# Designing a minibinder for a Synechococcaceae glutaredoxin family protein

Target sequence: MALTLVLFSRTGCCLCQQLEQRLRRLELPWPLEVRRIDADPALRLRYDLEVPVLAAADPGSGGWRDLPRPSPRLQGEALGRWLERAMATAAQARLGPPSSD

Starting binder sequence: QDLVEELTRKFFEKHAKKEFEKNGKTSNIYQNMQYKMIFSILDTVGDVDEDTSDIIIQYASKIFKKLYREFIQ

Modelled complex:
Amino acid sequence: MALTLVLFSRTGCCLCQQLEQRLRRLELPWPLEVRRIDADPALRLRYDLEVPVLAAADPGSGGWRDLPRPSPRLQGEALGRWLERAMATAAQARLGPPSSD
Amino acid sequence: QDLVEELTRKFFEKHAKKEFEKNGKTSNIYQNMQYKMIFSILDTVGDVDEDTSDIIIQYASKIFKKLYREFIQ
């Protein structure tokens, strides 16, 4: 299993809770990890105006890469397809450009 | 792109700015206004494919954050 889907969240964020519920209703091929930013000043600085933020995390390295913001109109299968594309793009970026050799 | 910027600025001036002045400049209020801005823009542009919708959302969100940061300075 290569990647984890991360949702950065904050206490009191109704939009974060709504996105989490939409994600949990899907049969996702990645684990979903919710990370709260409340107690971490660096995460608050980065994400306080941005949450909810989806990210692709590599459990082996502990690093992550932010995903684009999904349309609020996406639900169900359409959201699942969008996530698969976003996660695949993030996986390619972590591998870097392919070697021509 | 020009249309998306125009719509974003219009929403900020007519709706978001007034809400921030009345109820504060908290991140929860910012997020609510951004969310409403995205719905408003997507309603205005009508049915577009998912790739176009993604571009619109990313661009509008960038402009909205810039306007907010300028507003709170």

All structures and binding effects here are computed predictions, not experimental findings.

## The binder's second and third helices

Round 1. Does p.Leu42Ile + p.Asp51Glu gain or lose affinity relative to the starting binder, our template?

Prediction: Neither. Both swaps are conservative, Leu42 in the binder's second helix and Asp51 in its third. Neither design docks in a trustworthy orientation, so there are no contacts to compare, and the template stays.

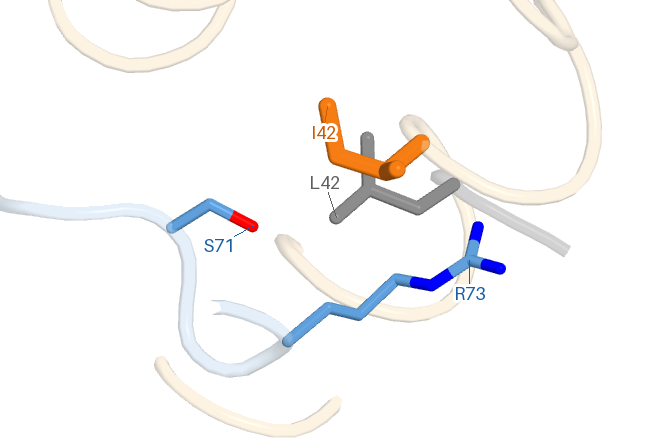
The p.Leu42Ile swap near target Ser71 and Arg73, with the old side chain gray, the new one orange and target residues blue. These views use one predicted model apiece and draw its polar contacts as dashes; the text goes by what most predictions agree on, which may be fewer bonds.

Round 2. Is binding gained or reduced with p.Asn28Gln + p.Leu42Tyr + p.Asp51Glu?

Prediction: Reduced. Two polar side chains grow longer, and an aromatic ring replaces leucine. The binder's placement remains uncertain, so contacts cannot explain the decline.

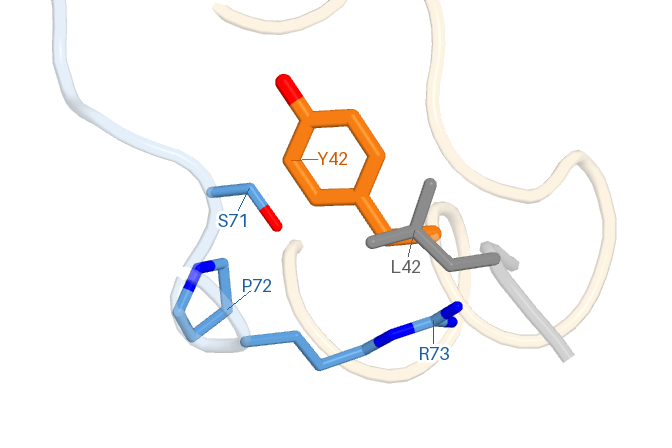
The p.Leu42Tyr swap near target Ser71, Pro72 and Arg73.

Round 3. How does p.Phe39Asn fare against the target?

Prediction: It fares better, and a well-defined complex appears. Binder Asn39, in the second helix, hydrogen-bonds to target Arg73 through both its backbone and its side chain. An amide can accept a hydrogen bond from arginine where a phenyl ring offers no comparable partner, which may be what settles the binder in place. This variant becomes the template.

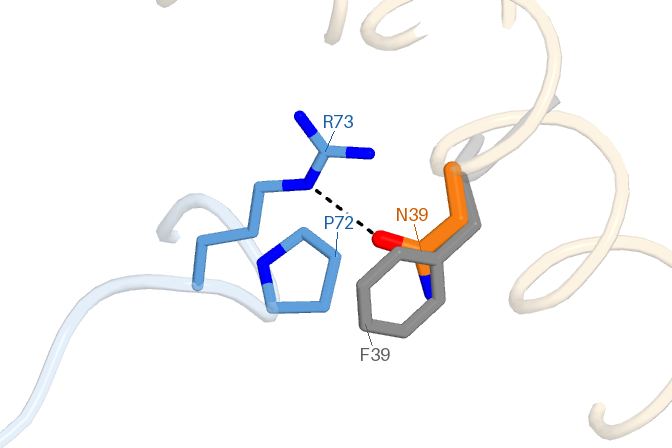
The p.Phe39Asn swap beside target Pro72 and Arg73.

## From target Leu49 to target Arg73

Round 4. Is the p.Tyr30Met + p.Gln31Lys + p.Leu42Ile variant a stronger binder?

Prediction: No, it is far weaker, with no dependable docking. In the template, binder Tyr30 rests against target Leu49 and binder Leu42 against target Arg73. Binder Gln31 touches target Val51 and hydrogen-bonds to target Arg10 and the backbone of target Asp48 and Val51. Lysine cannot accept hydrogen bonds through its side chain and would bring positive charge near an arginine. That is a plausible cause, though any of the three swaps could contribute.

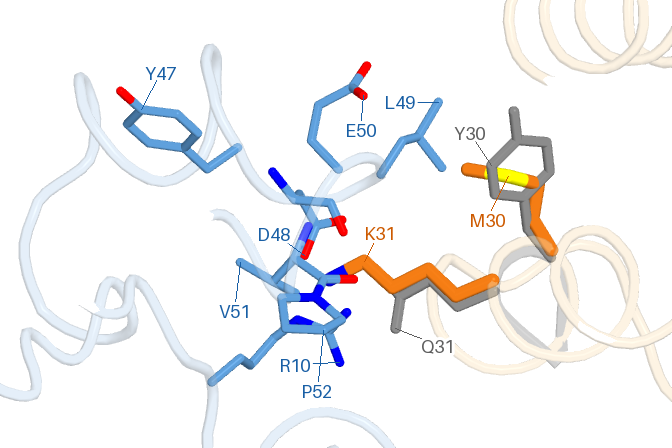
The p.Gln31Lys and p.Tyr30Met swaps, laid onto the template's pose, near target Arg10, Asp48, Leu49 and Val51.

Round 5. Does p.Tyr30His + p.Asp54Met lose or gain affinity?

Prediction: It loses a great deal, and its position on the target becomes uncertain. Histidine offers target Leu49 a smaller, more polar ring. In the third helix, binder Asp54 both touches and hydrogen-bonds to target Trp82, and methionine is a poor substitute as an acceptor. Either change could be responsible.

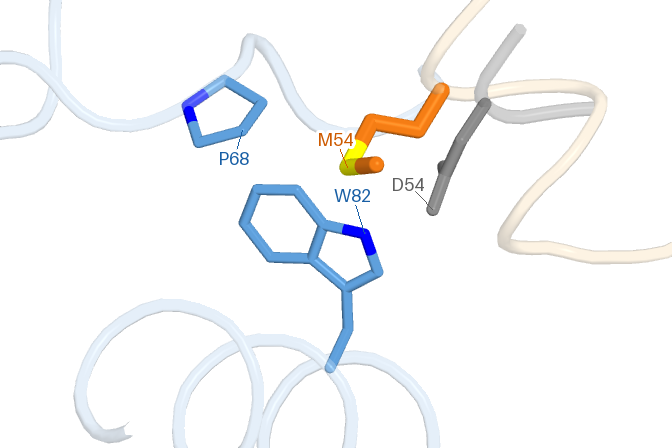
The p.Asp54Met swap near target Pro68 and Trp82.

Round 6. With p.Asn32Leu + p.Asp43Phe, is binding gained or reduced?

Prediction: Reduced, and the binder no longer docks reliably. In the template, binder Asn32 only grazes target Leu15, while binder Asp43 forms a salt bridge with target Arg73. Losing that charge pair seems the likelier cause, but the swaps are not tested separately.

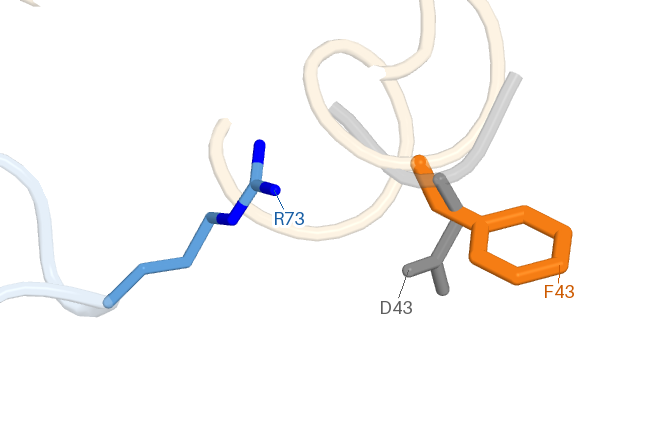
The p.Asp43Phe swap beside target Arg73.

## Around target Pro72 and Trp82

Round 7. How does p.Ile57Thr compare with the template?

Prediction: It fares worse. Like isoleucine, threonine at this third-helix position lies against target Arg69 and Ser71. Hydrogen bonds even appear elsewhere, from binder Ser27 to target Arg10 and from binder Ser53 to target Ser71. The smaller, more polar side chain probably buries less nonpolar surface, a loss that the extra bonds apparently do not repay.

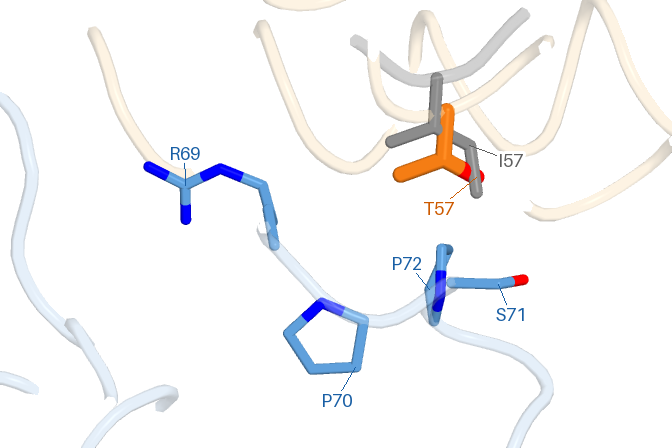
The p.Ile57Thr swap beside target Arg69, Pro70, Ser71 and Pro72.

Round 8. Does p.Ile38Lys + p.Glu50Gln + p.Ile57Ser make a stronger binder?

Prediction: No, a much weaker one, without a clear binding orientation. Lysine puts a charge where binder Ile38 meets the nonpolar ring of target Pro72. Glutamine removes the charge with which binder Glu50, lying against target Trp82, pairs with target Arg85. Serine shrinks position 57 even further than threonine does. Each could hurt, and their shares cannot be separated.

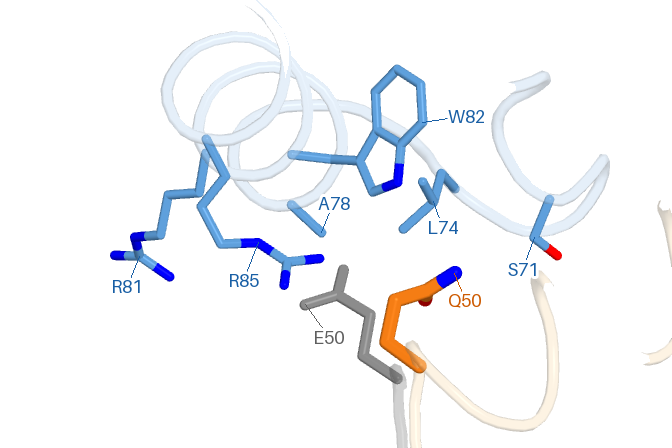
The p.Glu50Gln swap near target Leu74, Arg81, Trp82 and Arg85.

Round 9. Is affinity lost or gained with p.Tyr35Thr?

Prediction: Neither. Binder Tyr35, in the second helix, reaches both target Leu15 and Pro72, while threonine keeps only the proline contact. The reach to Leu15 therefore seems dispensable here. With no advantage to the swap, the template keeps tyrosine.

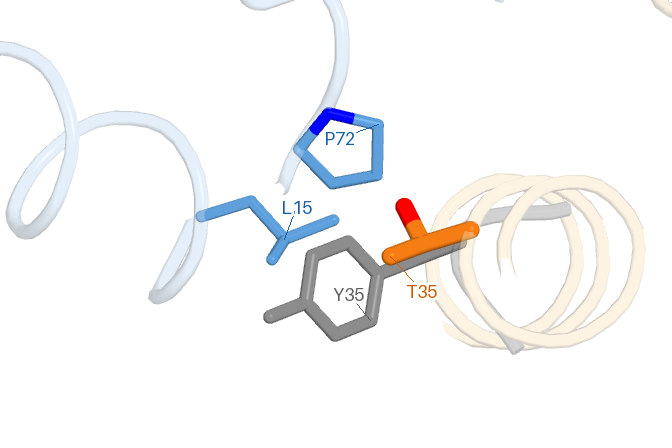
The p.Tyr35Thr swap near target Leu15 and Pro72.

Round 10. Does p.Gln34Ala + p.Asn39Lys + p.Asp54Glu increase or reduce binding?

Prediction: It reduces binding. Binder Ala34 gives up a faint contact with target Arg69. Binder Lys39 leans on target Pro72 and loses both hydrogen bonds to target Arg73, while the longer binder Glu54 leaves target Trp82 for Pro68.

The effects spread. Binder Gln31 loses its hydrogen bond to target Arg10, and binder Gln58 its bond to the backbone of target Arg69. Binder Leu42 shifts its side chain from target Arg73 to Pro72, bonding to Arg73 through its own backbone, and binder Ser27 gains a bond to the backbone of target Asp48. The new arrangement seems a poor trade, though no single swap can be blamed.

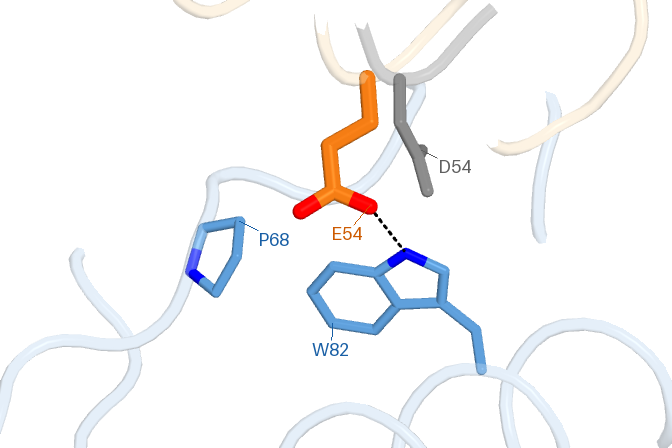
The p.Asp54Glu swap near target Pro68 and Trp82.

Round 11. How does p.Glu50Arg fare?

Prediction: It fares worse. Binder Arg50 still lies against target Trp82, but the salt bridge to target Arg85 is gone. Because one contact survives while the charge reverses, this single swap suggests that the negative charge itself matters, in keeping with round 8.

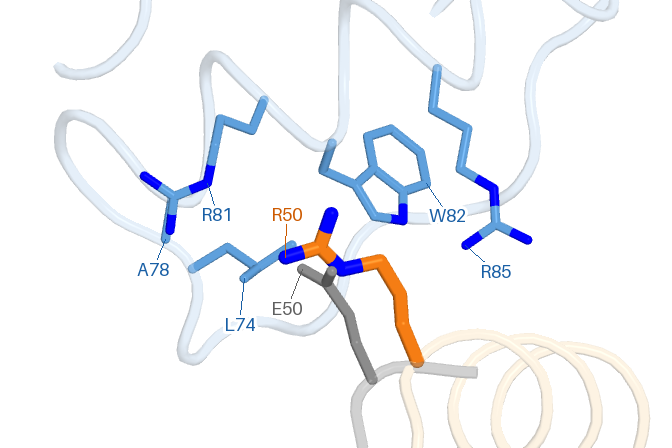
The p.Glu50Arg swap near target Leu74, Arg81, Trp82 and Arg85.

Round 12. Is the p.Ile38Met variant a stronger binder?

Prediction: No, it is weaker. Methionine keeps the contact with target Pro72 and extends to target Arg69, but binder Ile57 loses touch with target Ser71. The long, flexible side chain may disturb a fit that compact isoleucine supports. Lysine, present at this position in round 8, is also long and flexible.

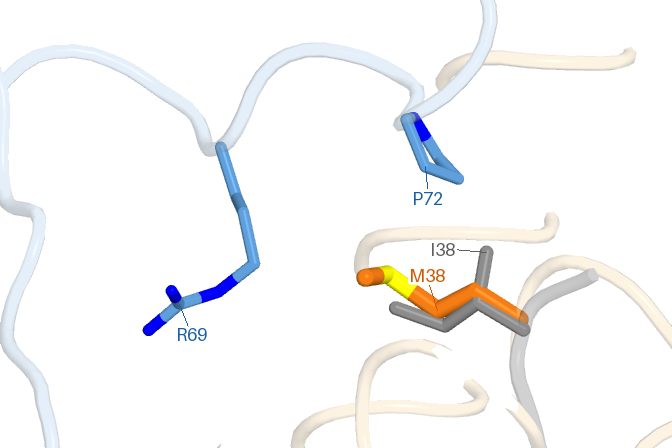
The p.Ile38Met swap beside target Arg69 and Pro72.

Round 13. Does p.Leu42Ile alone lose or gain affinity?

Prediction: It loses affinity. Both side chains rest against target Arg73, so the contacts do not explain the difference. Isoleucine branches closer to the backbone and may suit this helical site less well. The same swap is part of the neutral round 1, but there the binder has no settled fit to disturb.

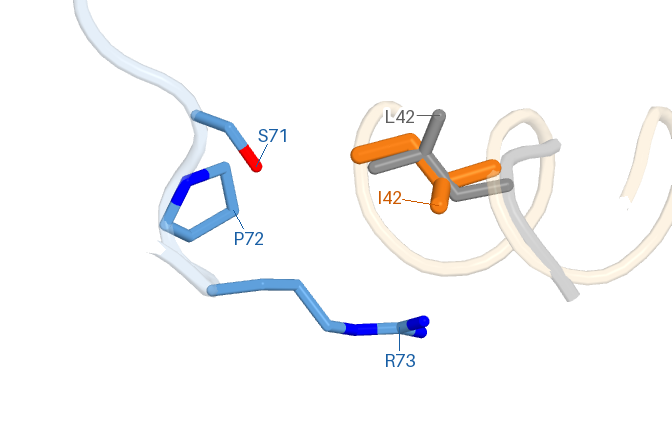
The p.Leu42Ile swap beside target Ser71, Pro72 and Arg73.

## The edges of the interface

Round 14. Is binding gained or reduced with p.Ile29Val + p.Ser61Ala?

Prediction: Gained, by a large margin. Binder position 29, in the second helix, has no lasting target contact with either residue, and position 61, in the third, only brushes target Arg69 before and after. The contacts offer no explanation. Alanine favors helices more than serine does, so a steadier binder is one possibility, but neither swap is isolated. Both enter the template.

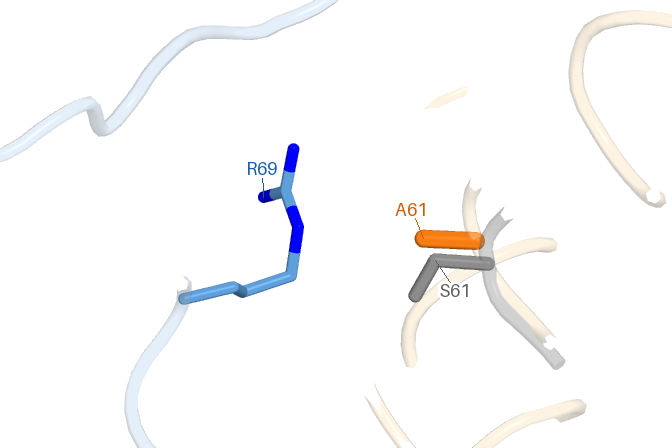
The p.Ser61Ala swap near target Arg69.

Round 15. How does p.Ser27Asn + p.Tyr68Met fare against this template?

Prediction: It fares far worse. Binder Asn27 keeps the hydrogen bond to target Asp48 but loses serine's close fit against it. Binder Met68 fails to hold the contact that tyrosine makes with target Leu49. Binder Gln31 also loses its bond to the backbone of target Asp48 and its contact with target Val51. The two swaps together appear to loosen the grip on this whole stretch.

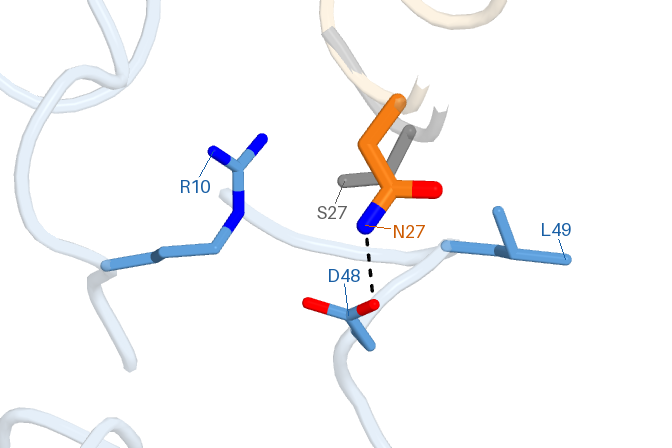
The p.Ser27Asn swap near target Arg10, Asp48 and Leu49.

Round 16. Is p.Asn32Ile + p.Lys66Arg + p.Arg69Leu a stronger binder?

Prediction: Yes, stronger. Binder Ile32 grazes target Leu15 just as asparagine does, and binder position 66 still has no consistent target contact. Binder Leu69 picks up a light touch on target Leu49, while binder Gln31 loses its close fit against target Val51. Added nonpolar surface near two target leucines might help, but these small changes do not clearly explain the gain. All three swaps are kept.

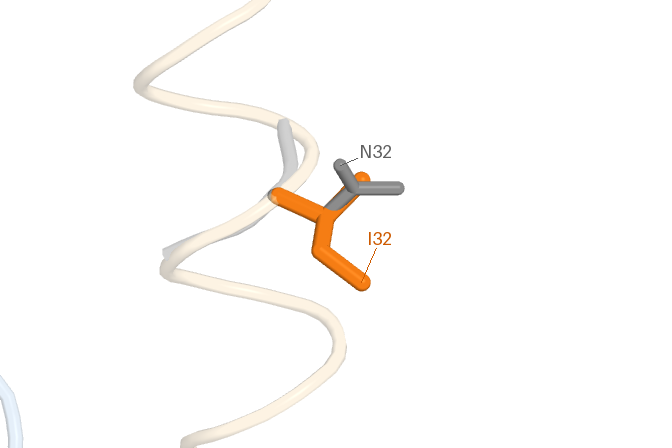
The p.Asn32Ile swap, with no target residue close enough to be drawn.

## What this target wants

The best design carries p.Ile29Val + p.Asn32Ile + p.Phe39Asn + p.Ser61Ala + p.Lys66Arg + p.Arg69Leu. It is predicted to bind far better than the starting binder, with a well-defined interface.

Its sequence is: QDLVEELTRKFFEKHAKKEFEKNGKTSNVYQIMQYKMINSILDTVGDVDEDTSDIIIQYAAKIFKRLYLEFIQ

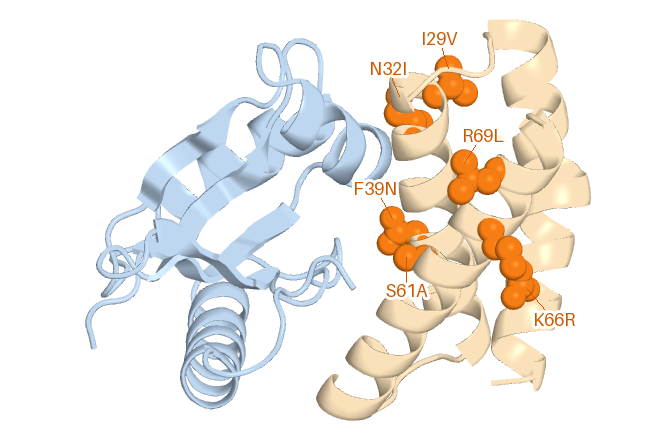
The whole final complex, with the target pale blue, the binder pale orange and the side chains that differ from the start as orange spheres.

The predictions favor polar partners for the target's arginines. Target Arg73 takes hydrogen bonds from binder Asn39, a salt bridge from binder Asp43 and nonpolar contact from binder Leu42. Target Arg85 pairs with binder Glu50 and Asp51, with the short, acidic binder Asp54 bonding to target Trp82 nearby. Binder Ser27 and Asn28 hydrogen-bond to target Arg10, and binder Gln34 and Gln58 to target Arg69.

They also favor keeping nonpolar side chains of the appropriate shape: binder Ile38 on target Pro72, binder Ile57 against target Arg69 and Ser71, and binder Tyr30 and Tyr68 on target Leu49. Binder Gln31 bonds to the backbone of target Val51, and binder Lys65 pairs with target Glu50. The evidence for the two tyrosines, Ser27, Gln31, Asp43 and Asp54 comes only from combined swaps, and several other contacts are never tested in a docked design. Binder position 35 tolerates threonine, and changes at the margins can help for reasons the contacts leave open.

Single swaps in the models argue against phenylalanine at binder position 39, positive charge at 50, a small polar residue at 57, and even the similar-looking methionine at 38 or isoleucine at 42.